Target, a phage gp6-like head-tail connector protein from Hyphomicrobiales: MHSRVVVIAPPQPVLTATAVKAAIPALAGVADGLLDGLIAAATEEIDGPTGWLGRAIGRQTLELRCSAFPCRGEWLSLPFPPFVDVTEIAFTAPDGTDGVVASEVYRSRDGNVGLAPGKSWPAVACEPGSVRIRYRAGYEPDAVPAKVKSALALRVSELSHVGAGDPSLKKEVVEGVGSQEWERGNARPAISQAVESLLSGLKVYSL

Starting binder, a nanobody: DVQLQASGGGSVQAGGSLRLSCVASQNVSIFENVGWYRQVPGSQRERVALIYGSRILYAGSVEGRFTISRDNAKNSIYLQMNNLKPEDSAVYYCRASLLVDYWGQGTQVTVSS

Folding the sequences together gives this model.
């Protein structure tokens, strides 16, 4: 089975400039608009299909695209926990027309999708993307784990040091690429062991 | 180090109104989210209303009847509860969150038919 996940509706923010300033007083003088950008950058590094954590953090809508439904009795795992719900299952029939699977045909449990009793999947074209499962994932704003928010606040602080001209972070980038990237002065520093340690228990490894 | 003091609960007949208040010991504007939650004995605590940034979220069972607001000048969070029903009877807790959560002590709301 060939599959991939795309973002249909982007994640809601999970950390505010106010919270970062309260947690890291050294950043109190940074304009909120700049902090908002750093928060977005830090969040993007871990959130959803483009991040390294393997989880959805902010509430978002994802779509799993694959070439077939699972065999009878099998359940299809939806990546990027935490799972919320399936919003739509669409398919392309063998004649090339698109359809939507009626909601009573399937059920979901803890991030897995399978057939309801006595039901069957429609026939689909044997092509990439013939099955499209749209689902919501990510934490409610009031349910984001404290260690995720702490890791993001720390990461924002790390990213802000590039703007302050931390030479050690710039040197790591310059050694790899030469003078042009040094002149840009905005390369992202490597993620610290502290950030990785806060998040290590949440990381989801792909099979 | 942040203290929340909830008040405004009481007994009221169905169809009535109550206004819950929650006073914070710190500047309430610093919290990234503030909200009201309720719990009936033997059940899980449920979110009633939440302010997060510019967004406001309500439980479906209270939407249109309850209004959450924040008054930064008074360091206070409010829940205006209109058209109360017996199933709204619970202990109501206010919550303010930065990186960690702070909870009020709760205030009892009892709605009689």
């Amino acid at each position: 089975m060939h599959s991939r996940v795309v973002v249909i509706a982007p994640p809601q923010p999970v950390l505010t400039a106010t919270a970062v300033k309260a947690a890291i007083p050294a950043l109190a003088g940074v304009a909120d608009g700049l902090l908002d950008g750093l928060i977005a950058a830090a969040t993007e590094e871990i959130d959803g299909p483009t991040g390294w954590l393997g989880r959805a953090i902010g509430r978002q809508t994802l779509e799993l695209r694959c070439s077939a439904f699972p065999c009878r009795g099998e359940w299809l795992s939806l990546p990027f926990p935490p799972f919320v719900d399936v919003t739509e299952i669409a398919f392309t029939a063998p004649d090339g027309t698109d359809g939507v699977v009626a909601s009573e045909v399937y059920r979901s449990r803890d991030g897995n999708v399978g057939l309801a009793p006595g039901k069957s999947w429609p026939a689909v074209a044997c092509e990439p993307g013939s099955v499209r499962i749209r689902y919501r994932a990510g934490y409610e704003p009031d349910a984001v784990p404290a260690k995720v928010k702490s890791a993001l606040a720390l990461r924002v602080s790390e990213l802000s040091h590039v703007g302050a001209g931390d030479p050690s972070l710039k040197k790591e980038v310059v050694e790899g690429v030469g003078s042009q990237e040094w002149e840009r002065g905005n390369a992202r520093p490597a993620i610290s062991q502290a950030v990785e340690s806060l998040l290590s228990g949440l990381k989801v490894y792909s099979l | 180090d942040v203290q929340l003091q909830a008040s405004g609960g009481g007994s009221v007949q169905a169809g009535g109104s109550l206004r819950l208040s929650c006073v914070a010991s710190q500047n309430v504007s610093i919290f990234e989210n503030v909200g009201w939650y309720r719990q009936v004995p033997g059940s899980q605590r449920e979110r009633v209303a939440l302010i997060y940034g510019s967004r406001i979220l309500y439980a479906g069972s209270v939407e249109g009847r309850f209004t959450i607001s924040r008054d930064n000048a008074k360091n206070s969070i409010y829940l205006q509860m209109n058209n109360l029903k017996p199933e709204d009877s619970a202990v109501y807790y206010c919550r303010a969150s930065l990186l960690v959560d702070y909870w009020g002590q709760g205030t009892q709301v009892t709605v009689s038919s």

The site on the target combines two loops, Gln12 to Thr16 and Glu140 to Ala143, with helical surface around Ala19, Ala23 and Lys149. The binder's CDR1 and CDR3 initially face the helices, while CDR2 reaches the loops and framework residues Tyr37 and Arg47 meet target Asp142. Residues are numbered sequentially along each chain, without an antibody numbering scheme.

All structures here are computed, and every verdict on binding comes from a prediction of the interface rather than a measurement. Each design changes the binder and is compared with the parent, the best design up to that point.

## Design 1: position 33

The change p.Asn33Lys replaces a CDR1 residue that only grazes target Pro141 and Asp142. The design scores far below the parent, and no reliable binding arrangement emerges. Lysine might seem a natural partner for Asp142, but the binder's Arg47 and Arg95 already engage that residue, so another long, positive side chain may crowd them.

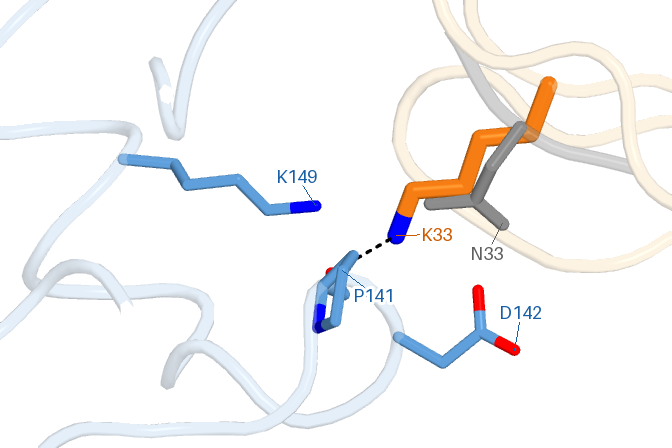
The change p.Asn33Lys near target Pro141, Asp142 and Lys149, with the old side chain gray, the new one orange and target residues blue. Only one of the repeated predictions is pictured each time, with dashes for its possible hydrogen bonds; a bond that most other predictions lack is treated as absent in the text.

## Design 2: position 99

In CDR3, p.Leu99Pro replaces a leucine resting against target Ala23 and Lys149. The modelled interaction gets much weaker, and the binder's placement becomes uncertain. Proline has less reach and restricts the backbone, which could also disturb the hydrogen bond from the backbone of neighboring Leu98 to target Lys149.

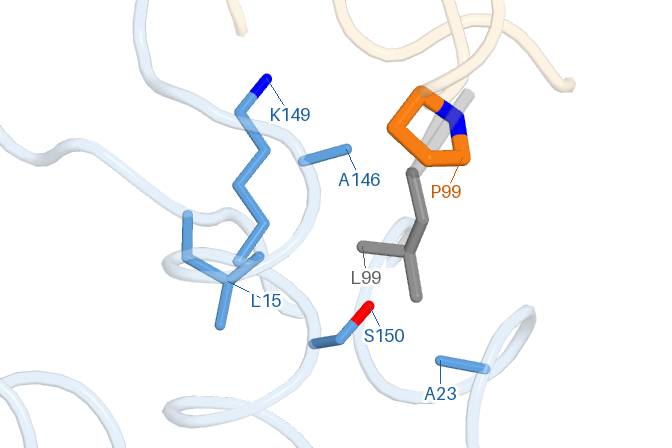
The change p.Leu99Pro beside target Ala23, Lys149 and Ser150.

## Design 3: position 32

Glu32 in CDR1 lies against target Thr16 and Ala19 and forms a salt bridge with Lys149; p.Glu32Gln removes its charge. The modelled interaction gets stronger, and this design becomes the parent.

Gln32 hydrogen-bonds to the backbone of target Val14 and touches Leu15 and Ala19, while the binder's Tyr52 loses its packing against Pro13 and Val14. An amide can donate hydrogen bonds where a carboxylate cannot, which probably suits this stretch of backbone well enough to outweigh the lost salt bridge.

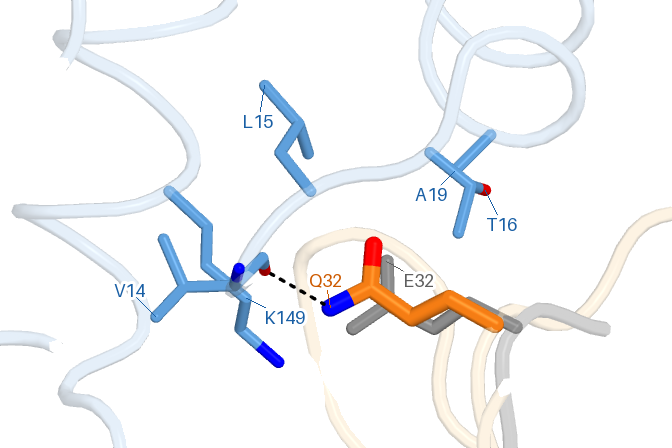
The change p.Glu32Gln among target Val14, Leu15, Thr16, Ala19 and Lys149.

## Design 4: positions 50 and 95

This design pairs p.Leu50Tyr in CDR2 with p.Arg95Gly in CDR3. Both old residues touch target Asp142, and Arg95 holds it through a salt bridge and a hydrogen bond to its backbone. The pair scores far below the parent, with no dependable model of the complex. Glycine cannot replace the arginine's bonds, but the tyrosine may share the blame.

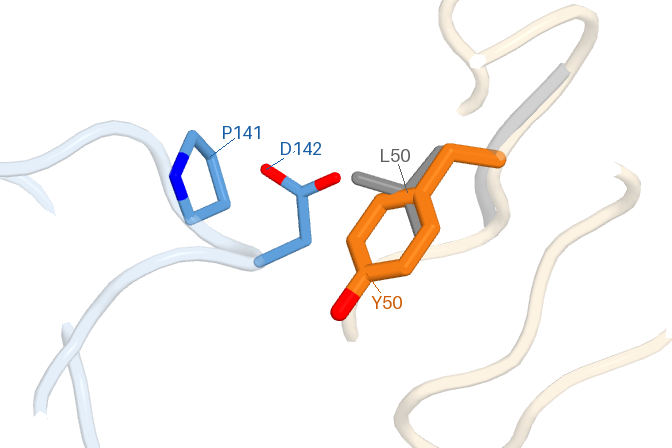
The change p.Leu50Tyr near target Pro141 and Asp142, with the variant laid onto the parent's pose.

## Design 5: positions 52 and 99

Here p.Tyr52Phe removes a hydroxyl from a CDR2 ring touching target Pro141, and p.Leu99Tyr replaces the leucine that now covers target Ala23, Lys149, Ser150 and Ala153. The design scores above the parent, so both changes are carried forward.

Phe52 spans target Pro13, Val14, Thr16 and Pro141. Tyr99 lies over Ala19, Ala23, Lys149 and Ser150 and hydrogen-bonds to the Ala19 backbone. Elsewhere, the binder's Asn33 closes on Asp142, while its contacts with Ala22 and its Ser97 bond to Lys149 disappear. Both rings plausibly suit these largely nonpolar surfaces, though their contributions cannot be separated.

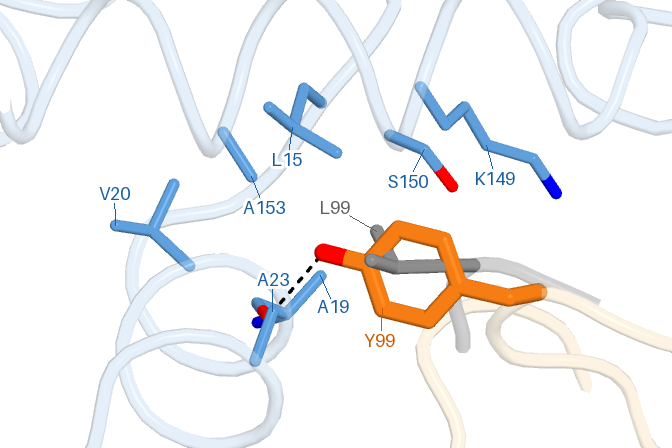
The change p.Leu99Tyr against target Ala19, Ala23, Lys149 and Ser150.

## Design 6: positions 55, 95, 98 and 99

The changes are p.Arg55Met, p.Arg95Tyr, p.Leu98Phe and p.Tyr99Asn. The old arginines bond to target Gln12 and Asp142 respectively, while Leu98 and Tyr99 both engage target Ala19 and Lys149. The modelled interaction gets far weaker, and the binder finds no convincing position. So many anchors are altered together that no single change can be held responsible.

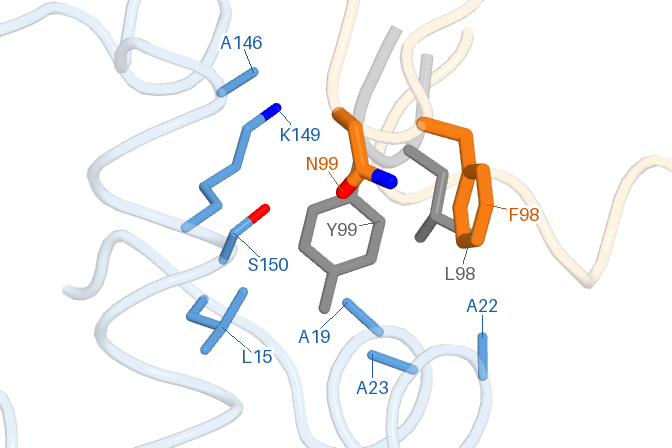
The changes p.Tyr99Asn and p.Leu98Phe near target Ala19, Ala23 and Lys149, laid onto the parent's pose.

## Design 7: positions 32, 52, 97 and 99

This design combines p.Gln32Asp, p.Phe52Arg, p.Ser97Asp and p.Tyr99Leu. Gln32 bonds to target Val14 and Thr16, Phe52 bridges the target's loops, Ser97 brushes Lys149, and Tyr99 covers the helical surface. It scores well below the parent, without a trustworthy complex. Leucine served at 99 earlier, so the new charges are the likelier culprits, although none is isolated.

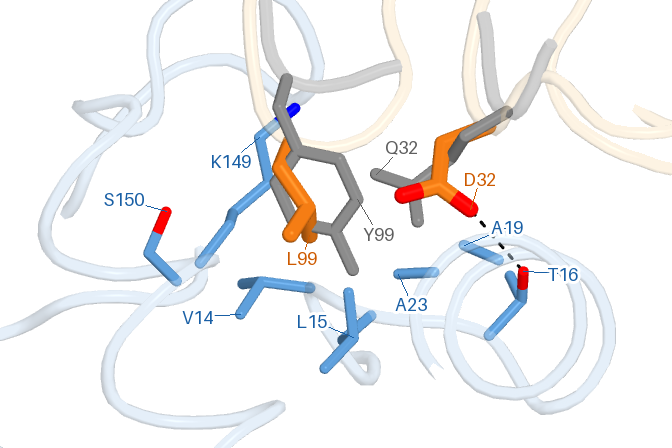
The changes p.Tyr99Leu and p.Gln32Asp near target Val14, Thr16, Ala19 and Lys149.

## Design 8: position 33

With p.Asn33Leu, a nonpolar side chain replaces the amide resting against target Asp142. The modelled interaction is essentially unchanged, and the parent stays. Leu33 touches both Pro141 and Asp142, but the binder's Arg47 trades its salt bridge with target Glu140 for simple contact. The gain and loss may cancel.

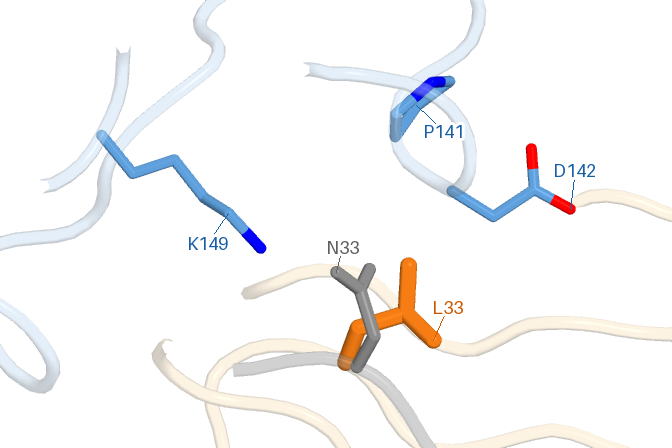
The change p.Asn33Leu beside target Pro141 and Asp142.

## Design 9: position 98

Leu98 touches target Ala19, and its backbone hydrogen-bonds to Lys149; p.Leu98Asn makes this CDR3 side chain polar. The design scores above the parent and takes its place. Asn98 makes the same contacts, so they do not explain the gain. Possibly the position is exposed enough to favor a side chain that is comfortable in water.

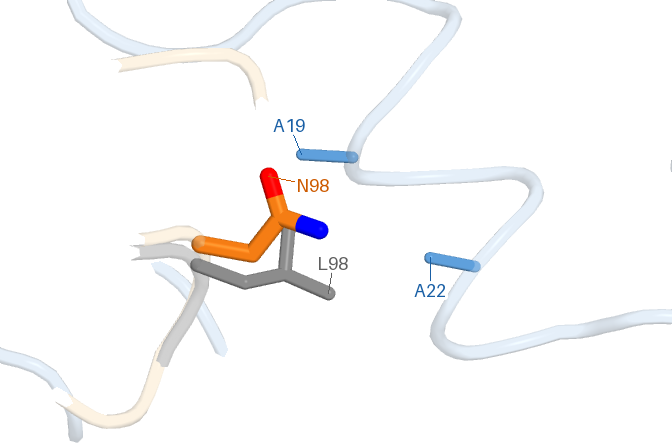
The change p.Leu98Asn near target Ala19 and Ala22.

## Design 10: position 99

The change p.Tyr99Lys replaces the ring that lies across target Leu15, Ala19, Ala23, Lys149 and Ser150 and bonds to the Ala19 backbone. The modelled interaction weakens sharply, leaving the binder's position unresolved. A surface that accepts leucine and tyrosine probably offers little to a positive charge, especially with target Lys149 alongside.

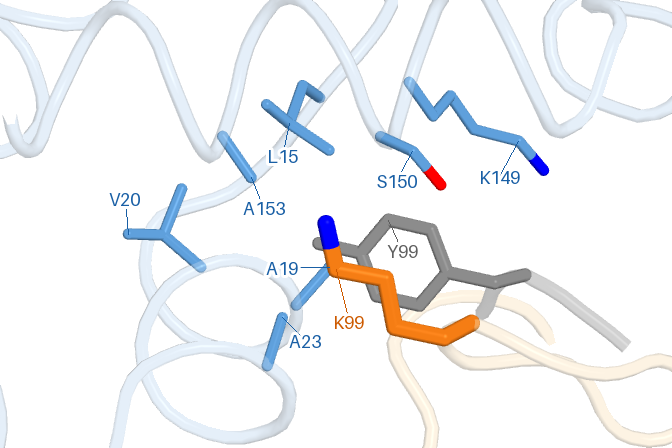
The change p.Tyr99Lys near target Ala19, Ala23 and Lys149, laid onto the parent's pose.

## Design 11: position 50

Now p.Leu50Tyr comes alone, replacing a leucine in contact with target Pro141 and Asp142. The result scores far below the parent. Tyr50 keeps those contacts and adds a hydrogen bond to target Glu140, but the binder's Arg47 loses its salt bridge to Glu140 and its Leu57 leaves Pro141. In these surroundings, the larger ring may displace its neighbors.

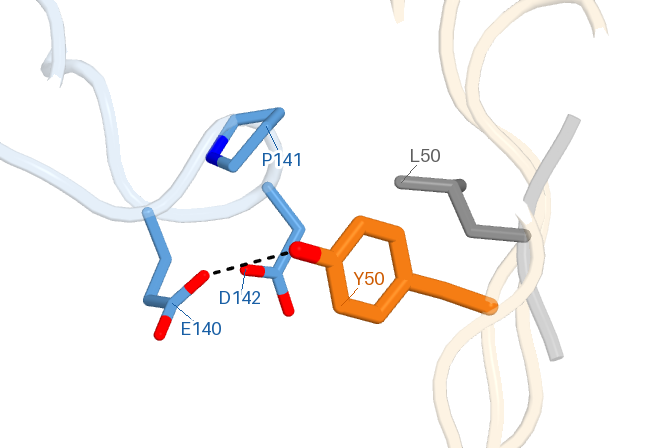
The change p.Leu50Tyr beside target Glu140, Pro141 and Asp142.

## Design 12: position 33

The change p.Asn33Lys returns in the current parent, where Asn33 sits against target Asp142. Again the modelled interaction gets much weaker, with no credible arrangement of the two proteins. Since leucine is tolerated here, lysine's charge or extra length is the likely obstacle.

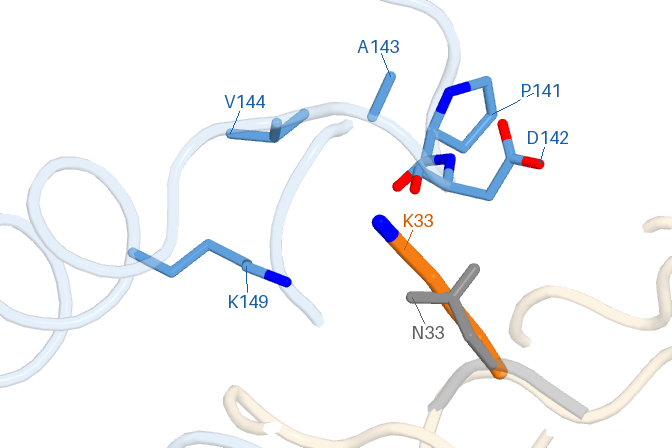
The change p.Asn33Lys near target Pro141, Asp142 and Lys149, laid onto the parent's pose.

## Design 13: positions 29 and 52

In CDR1, p.Ser29Leu replaces a serine that skims target Thr18, while p.Phe52Tyr restores the hydroxyl to the ring spanning target Pro13, Val14, Thr16 and Pro141. The design falls far below the parent, and its placement is unreliable. The hydroxyl may fit poorly alongside the binder's Gln32, but earlier parents accommodate both, and Leu29 could equally be responsible.

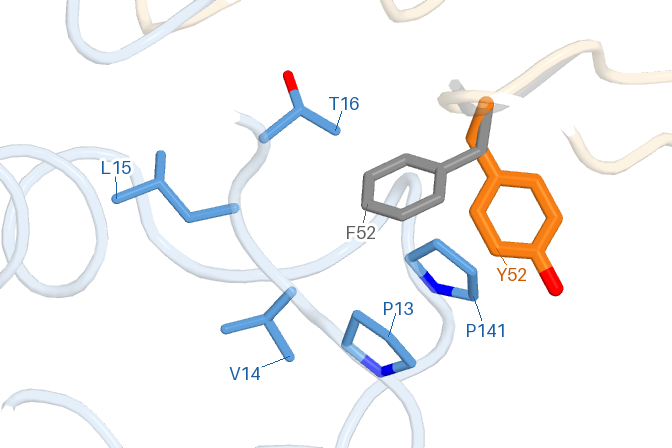
The change p.Phe52Tyr near target Pro13, Val14, Thr16 and Pro141, laid onto the parent's pose.

## Design 14: position 32

The change p.Gln32Tyr replaces an amide that touches target Ala19 and hydrogen-bonds to the Val14 backbone and to both the backbone and side chain of Thr16. A much weaker modelled interaction follows, with no settled binding geometry. A rigid ring is probably too bulky for a space that takes glutamate or glutamine.

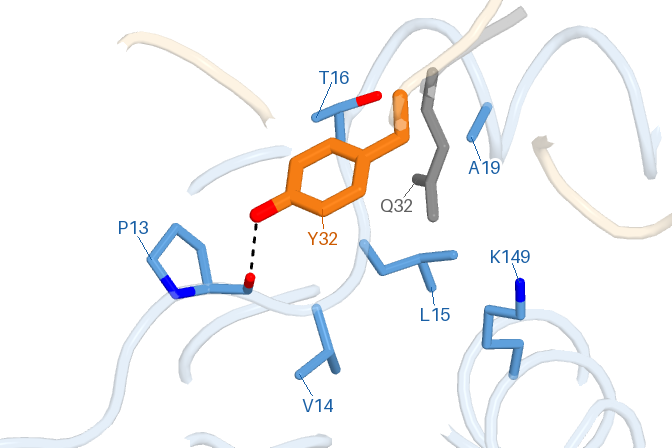
The change p.Gln32Tyr near target Val14, Thr16 and Ala19.

## Design 15: positions 33, 50, 54 and 57

This design brings together p.Asn33Thr, p.Leu50Tyr, p.Ser54Asp and p.Leu57Ile. Asn33 touches target Asp142, Leu50 touches Pro141 and Asp142, Leu57 touches Pro141, and Ser54 has no lasting contact. The modelled interaction gets stronger, and the new parent inherits the whole set.

Tyr50 hydrogen-bonds to target Glu140 and lies along Glu140, Pro141 and Asp142. Thr33 stays against Asp142, Ile57 just reaches Glu140, and Asp54 remains clear of the target. Lost are the binder's Gln32 bond to Val14, its Arg47 salt bridge to Glu140 and its Arg95 packing against Asp142, though Arg95 keeps its polar bonds.

Tyr50 alone scores poorly despite the same hydrogen bond, so its value depends on its companions. Thr33 or Ile57 may make room for the ring, but the contacts do not establish this.

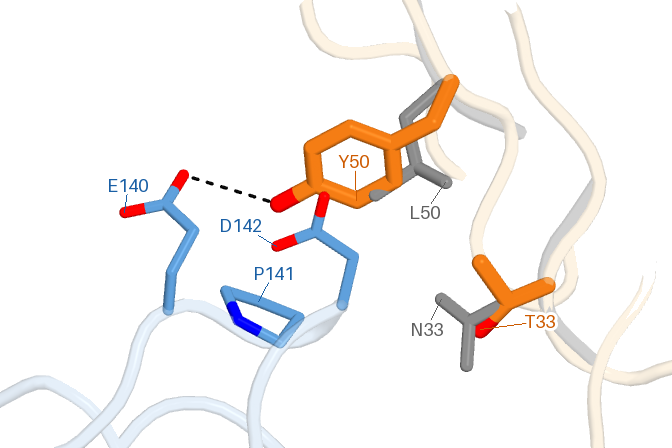
The changes p.Leu50Tyr and p.Asn33Thr beside target Glu140, Pro141 and Asp142.

## Design 16: position 97

In CDR3, p.Ser97Tyr enlarges a residue in marginal contact with target Lys149. The design scores below the parent. Yet Tyr97 lies against Lys149 and hydrogen-bonds to the backbone of target Val144, and the binder's Gln32 regains its bond to Val14. These contacts do not account for the decline; fitting the ring may strain CDR3.

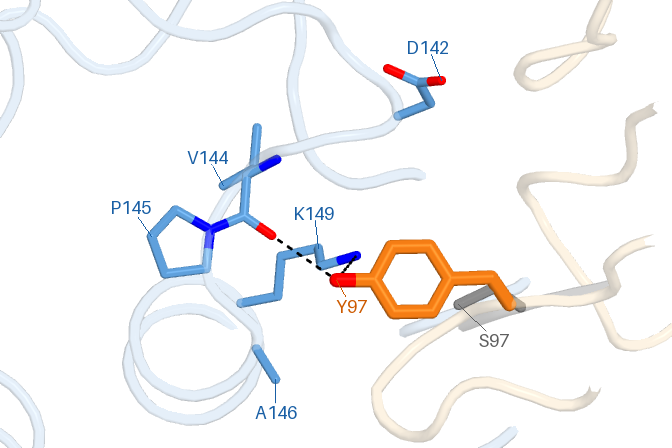
The change p.Ser97Tyr near target Val144 and Lys149.

## Design 17: positions 31 and 55

Here p.Phe31Asp replaces a CDR1 ring that scarcely reaches target Thr18, and p.Arg55Gln shortens the CDR2 residue bonded to target Gln12. The modelled interaction gets far weaker. Asp31 settles against Thr18, but Gln55 makes no lasting contact. Losing the Gln12 bond is a plausible cause, although removing Phe31 could also unsettle CDR1.

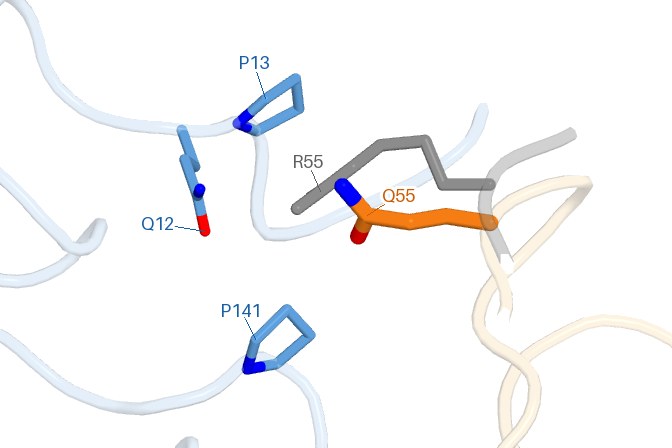
The change p.Arg55Gln near target Gln12, Pro13 and Pro141.

## Design 18: position 30

The change p.Ile30Leu moves the branch in a CDR1 side chain that now only brushes target Thr18. The design scores about level with the parent, which is retained. Leu30 makes the same faint contact, suggesting that this edge of the site hardly distinguishes the isomers.

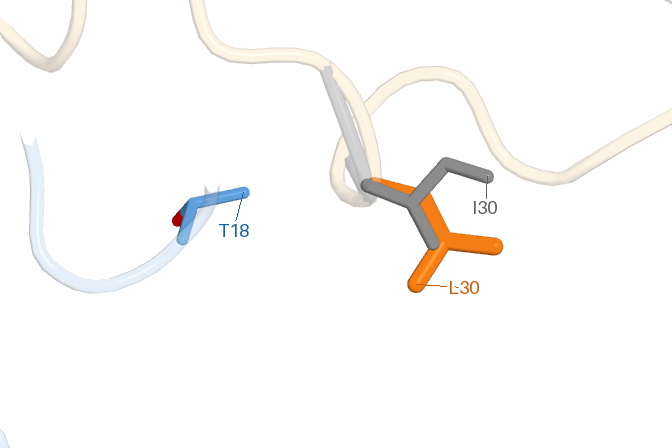
The change p.Ile30Leu beside target Thr18.

## What the target favors

The best overall is Design 15: DVQLQASGGGSVQAGGSLRLSCVASQNVSIFQTVGWYRQVPGSQRERVAYIFGDRIIYAGSVEGRFTISRDNAKNSIYLQMNNLKPEDSAVYYCRASNYVDYWGQGTQVTVSS

It scores far above the starting binder and has a confidently predicted interface. It carries p.Glu32Gln, p.Asn33Thr, p.Leu50Tyr, p.Tyr52Phe, p.Ser54Asp, p.Leu57Ile, p.Leu98Asn and p.Leu99Tyr.

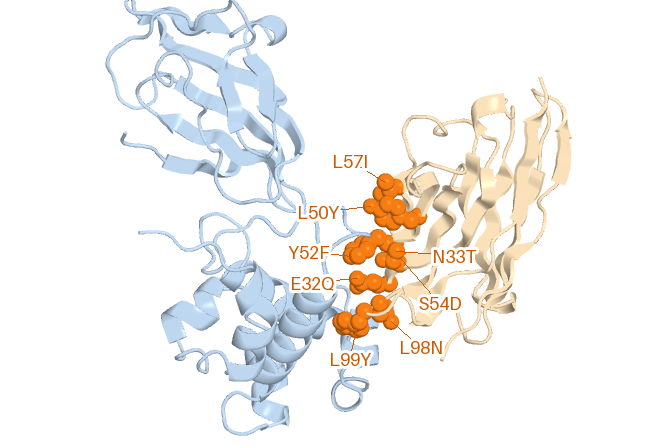
The whole final complex, with the target pale blue, the binder pale orange and the side chains that differ from the start as orange spheres.

At the target's Gln12 to Thr16 loop, the predictions favor an amide at binder position 32 to bond with Thr16. The best design also places the nonpolar ring of Phe52 between Pro13 and Pro141 and keeps Arg55 reaching Gln12. On the helices, the predictions favor polar Asn98, whose backbone bonds to target Lys149, and a broad, uncharged side chain such as Tyr99 over Ala19 and Ala23.

At the acidic loop, the favored arrangement surrounds target Asp142 with the binder's Tyr37, Arg47 and Arg95 and an uncharged residue at 33. Tyr50 adds a bond to target Glu140, but is favored only when accompanied by Thr33, Asp54 and Ile57.

The predictions disfavor lysine at binder positions 33 and 99, proline at 99, and tyrosine at 32 or 97. Replacing Arg55 or Arg95 also looks risky, though neither is changed alone. An added hydrogen bond or salt bridge is worth judging by how its side chain fits among its neighbors, since a richer set of contacts does not always bring a stronger modelled interaction.